Nanobody Recognition of a Molybdopterin Synthase Sulfur Carrier Subunit

A phenylalanine just past the end of a helix marked the binding site on the target, a molybdopterin synthase sulfur carrier subunit from Chloroflexota. Beside it lay a leucine, an asparagine-bearing loop and the edge of a strand. All structures were modelled, and every gain, loss or retention of binding was computed rather than measured.

Target sequence: MPTLFIPIEMRKLTNGAKSIEVAGITLRDAVSELNGLFPGIQDEIFSGTRIRPGLAAVIDGEQTVEGPRAKLKINSEVHFLKPISGGC

Starting nanobody: QVQLVETGGGSVQAGDSLTLSCAASERSVDIAAMGWYRQVPGKEREPVAALDVDKGDSNYADSVEGRFTISRDNAKNTMYLRMSSLKPEDTAVYYCAAAIHTKTHHYAMYWGQGTQVTVSS

Predicted structure:
């Protein structure tokens, strides 16, 4: 099962979870599954059919360019990061 | 392994009520959230109702709000979906799902196999 790592600012929506294993085979499916039990998390990650501006999805150490359609392997690790504006 | 088992599906008439049950197969599991999804053939699976176990909050899809009620029996690790005023549009396979603690701050999503609900006009 792919694992979603929840950024600290979103963990209130997932009852403090740092990571959640999901069944979805795409980023969209994985987040949609999660949102069904933890309403609100999808809107923190997606805006319409795209990843929310100012958020990066990193799949197995590589930032996705495919957005929500990105495919996940059975052991994929997905992180959601906010790029630091203005510096390192 | 944890398994979720749905029961209570079946065929009913429009306007009838039906209660679905979802039980965890293992003795004591630490459930963070539970919910119901449904899928009509040819459409994507959609959320129907969810219960946040820690906060005690419930959430419903707009199409079922006011007609469906989600509840939980903590002693049995069983979740219920009471469906009233059923419509033909509610016909679907209903899936139970749960986010269950595997380690501190780590969850896994578990799914039932689904139960058919058919509502005739």
């Amino acid at each position: 099962m792919p694992t979603l790592f929840i950024p600290i600012e979103m963990r209130k929506l997932t009852n403090g979870a740092k990571s959640i294993e999901v069944a979805g085979i795409t980023l969209r499916d994985a987040v949609s599954e999660l949102n069904g039990l933890f309403p609100g998390i999808q809107d923190e990650i997606f805006s319409g059919t795209r990843i929310r501006p100012g958020l990066a999805a990193v799949i197995d150490g590589e930032q996705t360019v495919e957005g929500p359609r990105a495919k996940l392997k059975i052991n994929s690790e997905v992180h959601f990061l906010k790029p630091i504006s203005g510096g390192c | 392994q944890v398994q979720l088992v749905e029961t209570g599906g079946g065929s009913v008439q429009a306007g009838d009520s039906l209660t679905l049950s979802c039980a965890a197969s293992e003795r004591s599991v630490d459930i963070a959230a539970m919910g119901w999804y449904r899928q009509v053939p040819g459409k994507e699976r959609e959320p129907v109702a969810a219960l946040d176990v820690d906060k005690g909050d419930s959430n419903y899809a707009d199409s079922v709000e006011g007609r469906f009620t989600i509840s939980r029996d903590n002693a049995k690790n069983t979740m219920y979906l009471r469906m009233s005023s059923l419509k033909p549009e509610d016909t679907a396979v209903y899936y139970c799902a749960a986010a269950i603690h595997t380690k501190t701050h780590h969850y896994a999503m578990y799914w039932g196999q689904g139960t058919q609900v058919t509502v005739s006009s």

Numbering is sequential along each chain and follows no antibody scheme. Each variant was made from the best design so far, the incumbent, and compared with it.

1. The A32D/D54V swaps were predicted to leave affinity about the same. In CDR1, A32 had made a backbone hydrogen bond to target N15, which aspartate only grazed. In CDR2, valine lay against N15 as D54 had, and binder K55 gained a hydrogen bond to it. The starting design remained the incumbent.

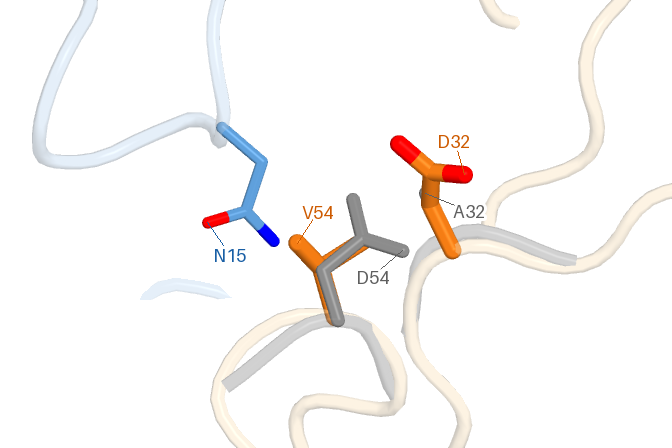
A32D/D54V beside target N15, with old side chains in gray, new ones in orange and target residues in blue. Each close-up shows one of several predicted models, with close polar atoms joined by dashes; the text counts only contacts that most of the models share.

2. Checked in silico, D54N/Y107N looked like a severe downgrade and was dropped. Y107 in CDR3 had nestled against target A17, I20 and F38, hydrogen-bonded to the backbone of T14 and N15, and paired its main chain with S19 and E21. No reliable binding arrangement emerged for the variant. Losing the ring was a plausible cause, although D54, against target N15, had changed too.

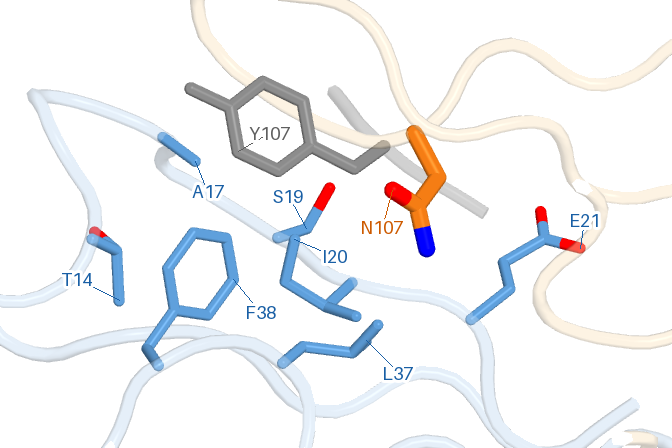
Y107N among target T14, A17, S19, I20, E21, L37 and F38.

3. The binder bearing A108R outperformed the incumbent in prediction and replaced it. This CDR3 alanine had simply rested on target E21. Arginine kept that contact, added a salt bridge to it and reached target M1. Charge pairing probably outweighed the loss of the hydrogen bond from binder K55 to the target's K12 backbone.

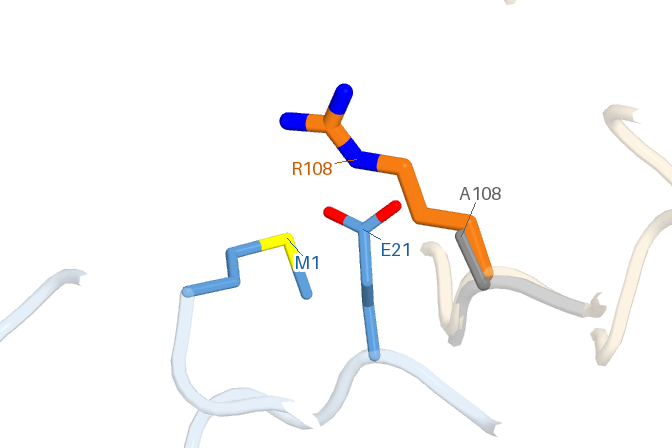
A108R with target M1 and E21.

4. The T102I swap had little effect on computed affinity and was not kept. This CDR3 threonine had no steady contact, and isoleucine merely brushed target E21. Elsewhere, binder H105 lost a hydrogen bond to the target's G16 backbone, and binder E44 approached the like charge of target D29.

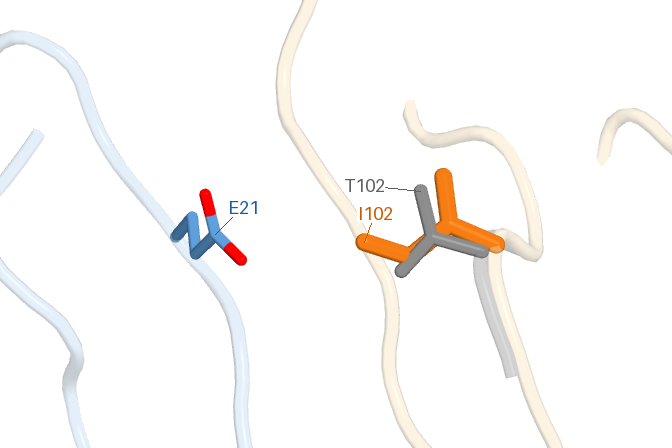
T102I near target E21.

5. In the model, R108Y was a steep step down, so arginine stayed. Tyrosine still lay against target E21 but gave up the salt bridge and the contact with M1. Bulk evidently could not substitute for a flexible, positively charged side chain beside this glutamate.

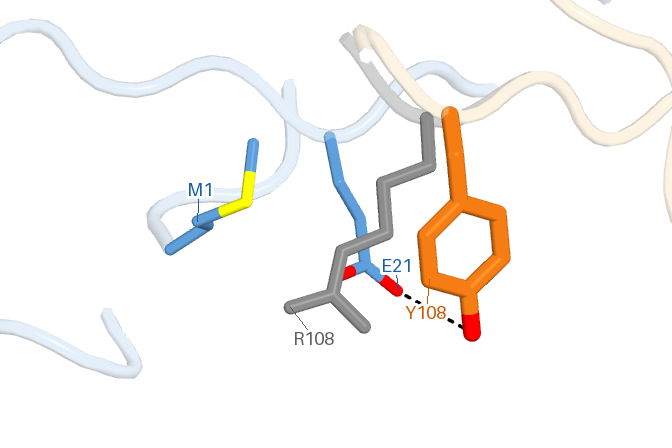
R108Y with target M1 and E21.

6. The variant carrying D52N/D54V was predicted to bind better and became the incumbent. In CDR2, N52 preserved the aspartate's hydrogen bond to target N15, while V54 packed against N15 where D54 had by then only skimmed it. Binder K55 regained its bond to the K12 backbone, and H105 lost its bond to G16. Shedding two negative charges beside a neutral loop may have helped, but neither swap was tested alone.

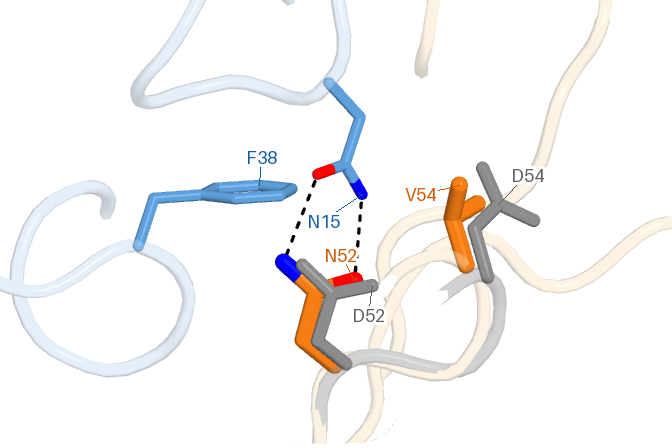
D52N/D54V near target N15 and F38.

7. The G35D swap sharply reduced predicted affinity and was rejected. This CDR1 glycine had scarcely touched target L37, whereas aspartate packed against it and hydrogen-bonded to its backbone. However, binder framework residue Y37 lost both its packing and its hydrogen bond with L37, and binder P47 lost contact with target G36. The new side chain apparently intruded on a close fit, and put a charge beside a leucine.

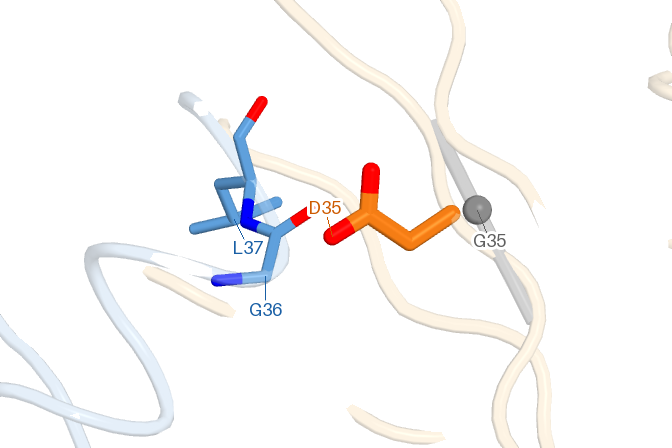
G35D with target G36 and L37.

8. Assessed computationally, G35L/A50L was a large setback and was discarded. L35 pressed on target G36 and L37, and L50 in CDR2 extended the alanine's contact with L37 to P39. Binder A99, H106 and M109 also gained contacts, but Y37 again lost its hold on L37, and A33 parted from target F38. The pair seemed to overfill the space, disrupting the existing fit even with nonpolar side chains.

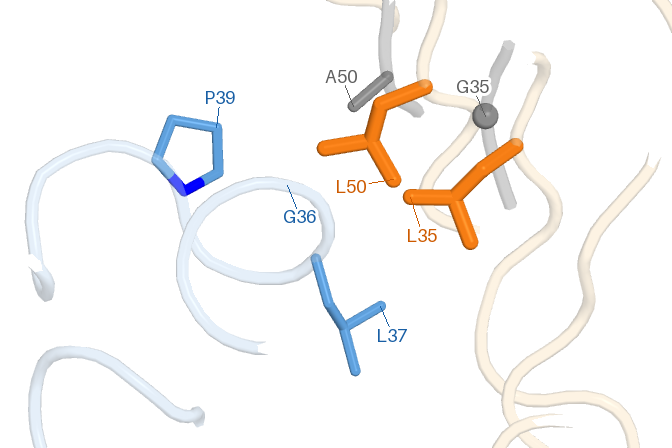
G35L/A50L with target G36, L37 and P39.

9. The binder bearing A50P fell short of the incumbent in prediction, and alanine was retained. Proline kept the contact with target L37 and added P39, so the contacts did not explain the decline. Its constrained backbone and missing amide hydrogen may have suited this position poorly.

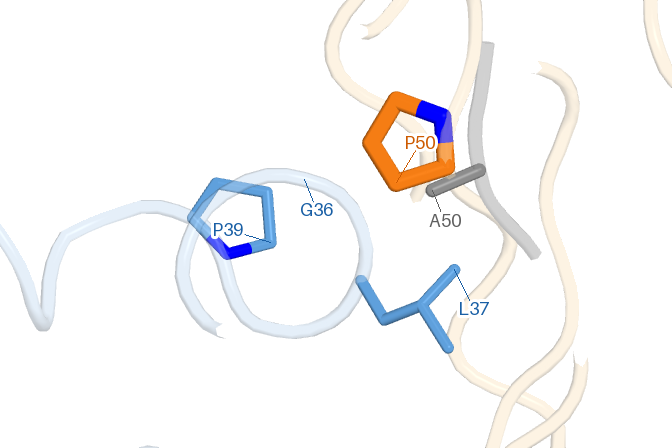
A50P with target G36, L37 and P39.

10. The N52F/Y107F swaps greatly weakened modelled binding and were not adopted. F52 traded the hydrogen bond to target N15 for packing on L37, F38 and P39. F107 kept the ring contacts and strand pairing but lacked the tyrosine's hydrogen bonds to the T14 and N15 backbone. Binder K55 also lost its bond to K12. The target loop thus lost several polar partners, a likely cause that could not be assigned to either swap.

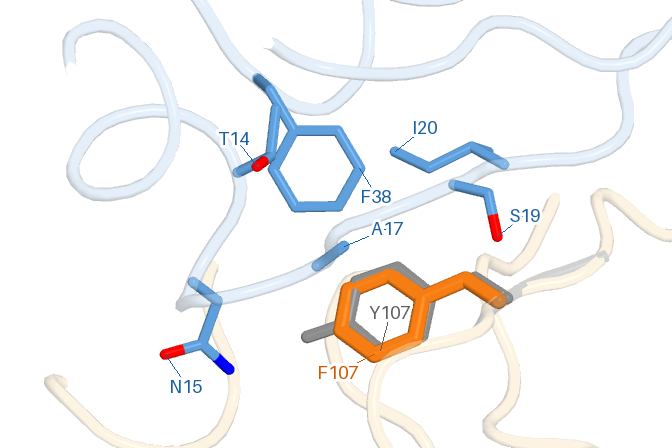
Y107F among target T14, N15, A17, S19, I20 and F38.

11. Checked in silico, A32N/D57T looked like an upgrade and became the incumbent. Where A32 had only grazed target N15, asparagine hydrogen-bonded to N15 and the T14 backbone and packed against N15 and F38. Binder Y107 gave up its bonds to that loop and its contact with F38, so N32 appeared to take over part of its role. Position 57 in CDR2 had no steady contact before or after. The contacts pointed to N32, though the swaps were not separated.

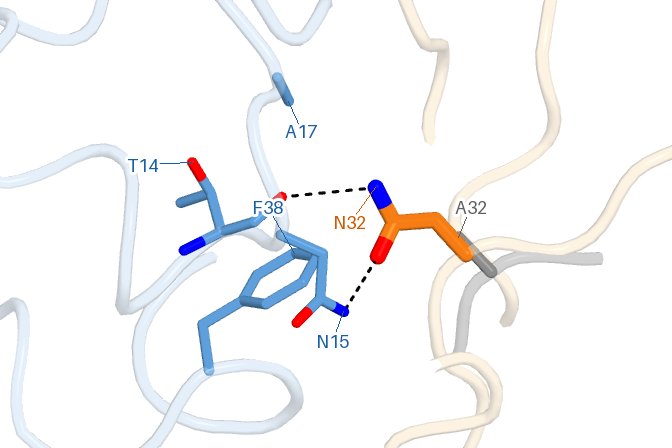
A32N with target T14, N15, A17 and F38.

12. The variant with S28N was predicted to perform like the incumbent, which stayed. Neither side chain at this CDR1 position made lasting contact with the target.

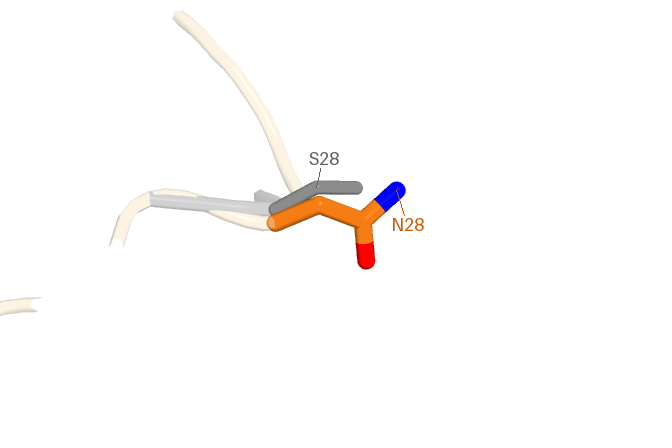
S28N, with no target residue close enough to be drawn.

13. The Y107S swap caused a large fall in computed affinity and was rejected. Tyrosine had packed on target A17 and I20 while its main chain paired with S19 and E21. Serine only brushed S19, I20 and E21, and the nanobody adopted a different pose. A large side chain here seemed necessary to hold CDR3 along the target strand.

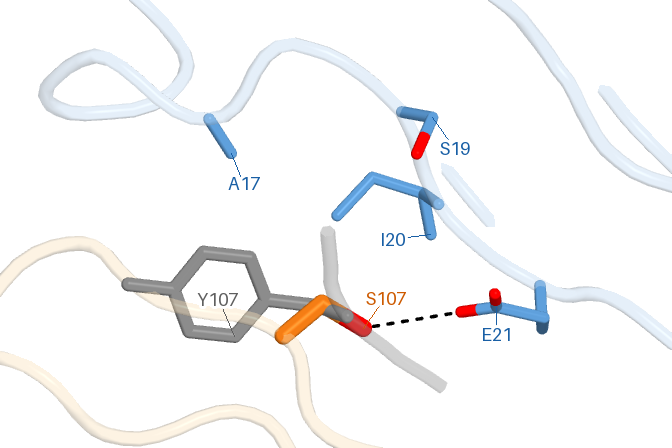
Y107S with target A17, S19, I20 and E21.

14. In the model, A50Q/Y107M was a downgrade and was set aside. Q50 kept the packing on target L37, bonded to its backbone and reached P39. M107 preserved the strand pairing and the contacts with A17 and I20, and added F38. Binder M109 reached target L34 and E44 moved away from D29, but N32 lost its bond to the T14 backbone. That loss may have mattered, though the contacts gave no clear explanation.

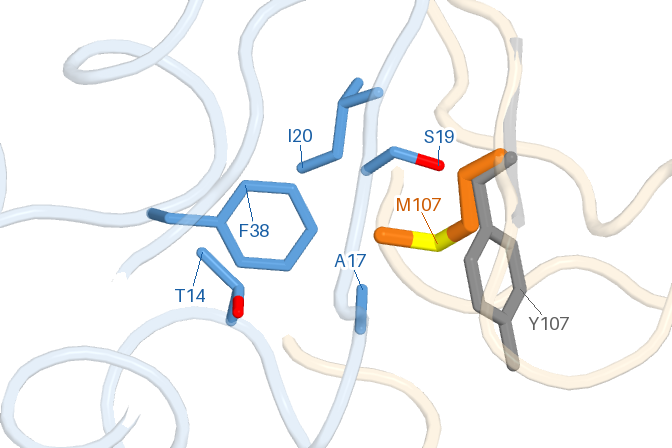
Y107M among target T14, A17, S19, I20 and F38.

15. The binder bearing V29L matched the incumbent in prediction and was not kept. Like the valine, this CDR1 leucine had no steady contact with the target.

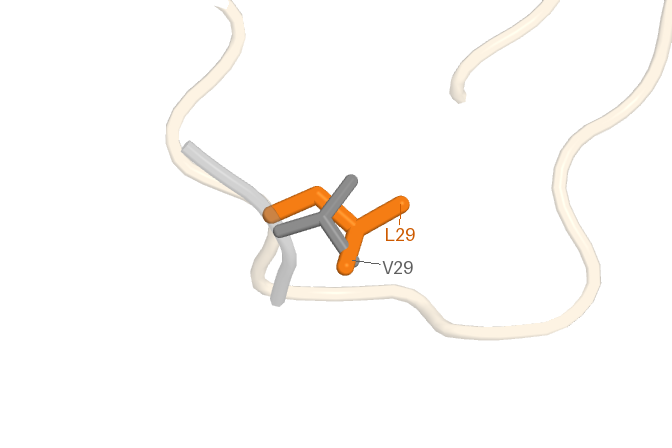
V29L, with no target residue close enough to be drawn.

16. The T102I swap, applied to the current incumbent, again left predicted affinity about the same and was not retained. Isoleucine once more only grazed target E21, where threonine had made no lasting contact.

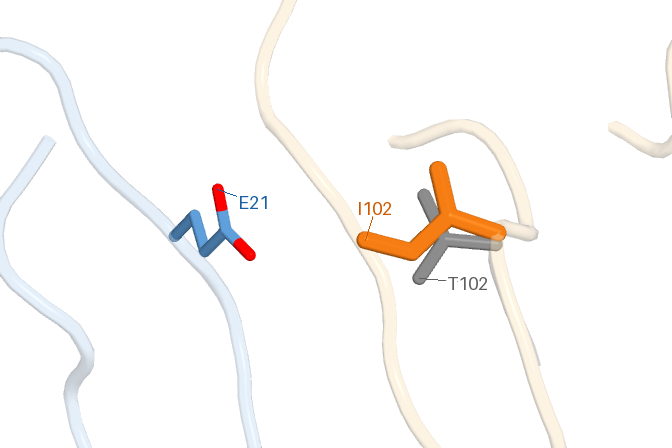
T102I beside target E21.

The best design was variant 11, carrying A32N/D52N/D54V/D57T/A108R. It was predicted to bind far better than the start, and its interface was modelled with confidence.

Final nanobody: QVQLVETGGGSVQAGDSLTLSCAASERSVDINAMGWYRQVPGKEREPVAALNVVKGTSNYADSVEGRFTISRDNAKNTMYLRMSSLKPEDTAVYYCAAAIHTKTHHYRMYWGQGTQVTVSS

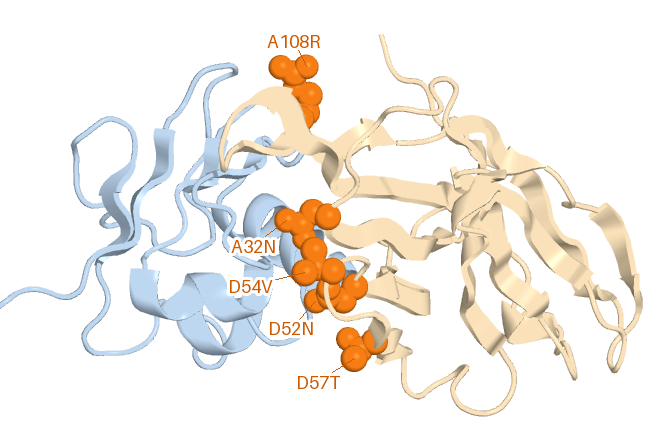
The final complex, with the target in pale blue, the binder in pale orange and side chains that differ from the start as orange spheres.

The predictions favored a binder that engaged three parts of this target. Along the strand, binder H105, Y107 and M109 paired main chains with target K18, S19 and E21. Position 107 did best as tyrosine, lying against A17 and I20, and position 108 as arginine, forming a salt bridge with E21. At the loop around target T14 and N15, the preferred combination was neutral hydrogen-bonding amides at binder 32 and 52, with valine at 54. Around target G36, L37 and F38, small binder residues at 35 and 50 left room for Y37 and P47 to fit closely, while A33 and A99 met F38 and W111 held E33.

The predictions argued against enlarging G35 or A50, shrinking Y107, exchanging R108 for a neutral ring, or stripping the N15 loop of its polar partners. Extra contacts were no advantage when they displaced established ones, and the swaps tried at peripheral positions 28, 29 and 102 made little computed difference.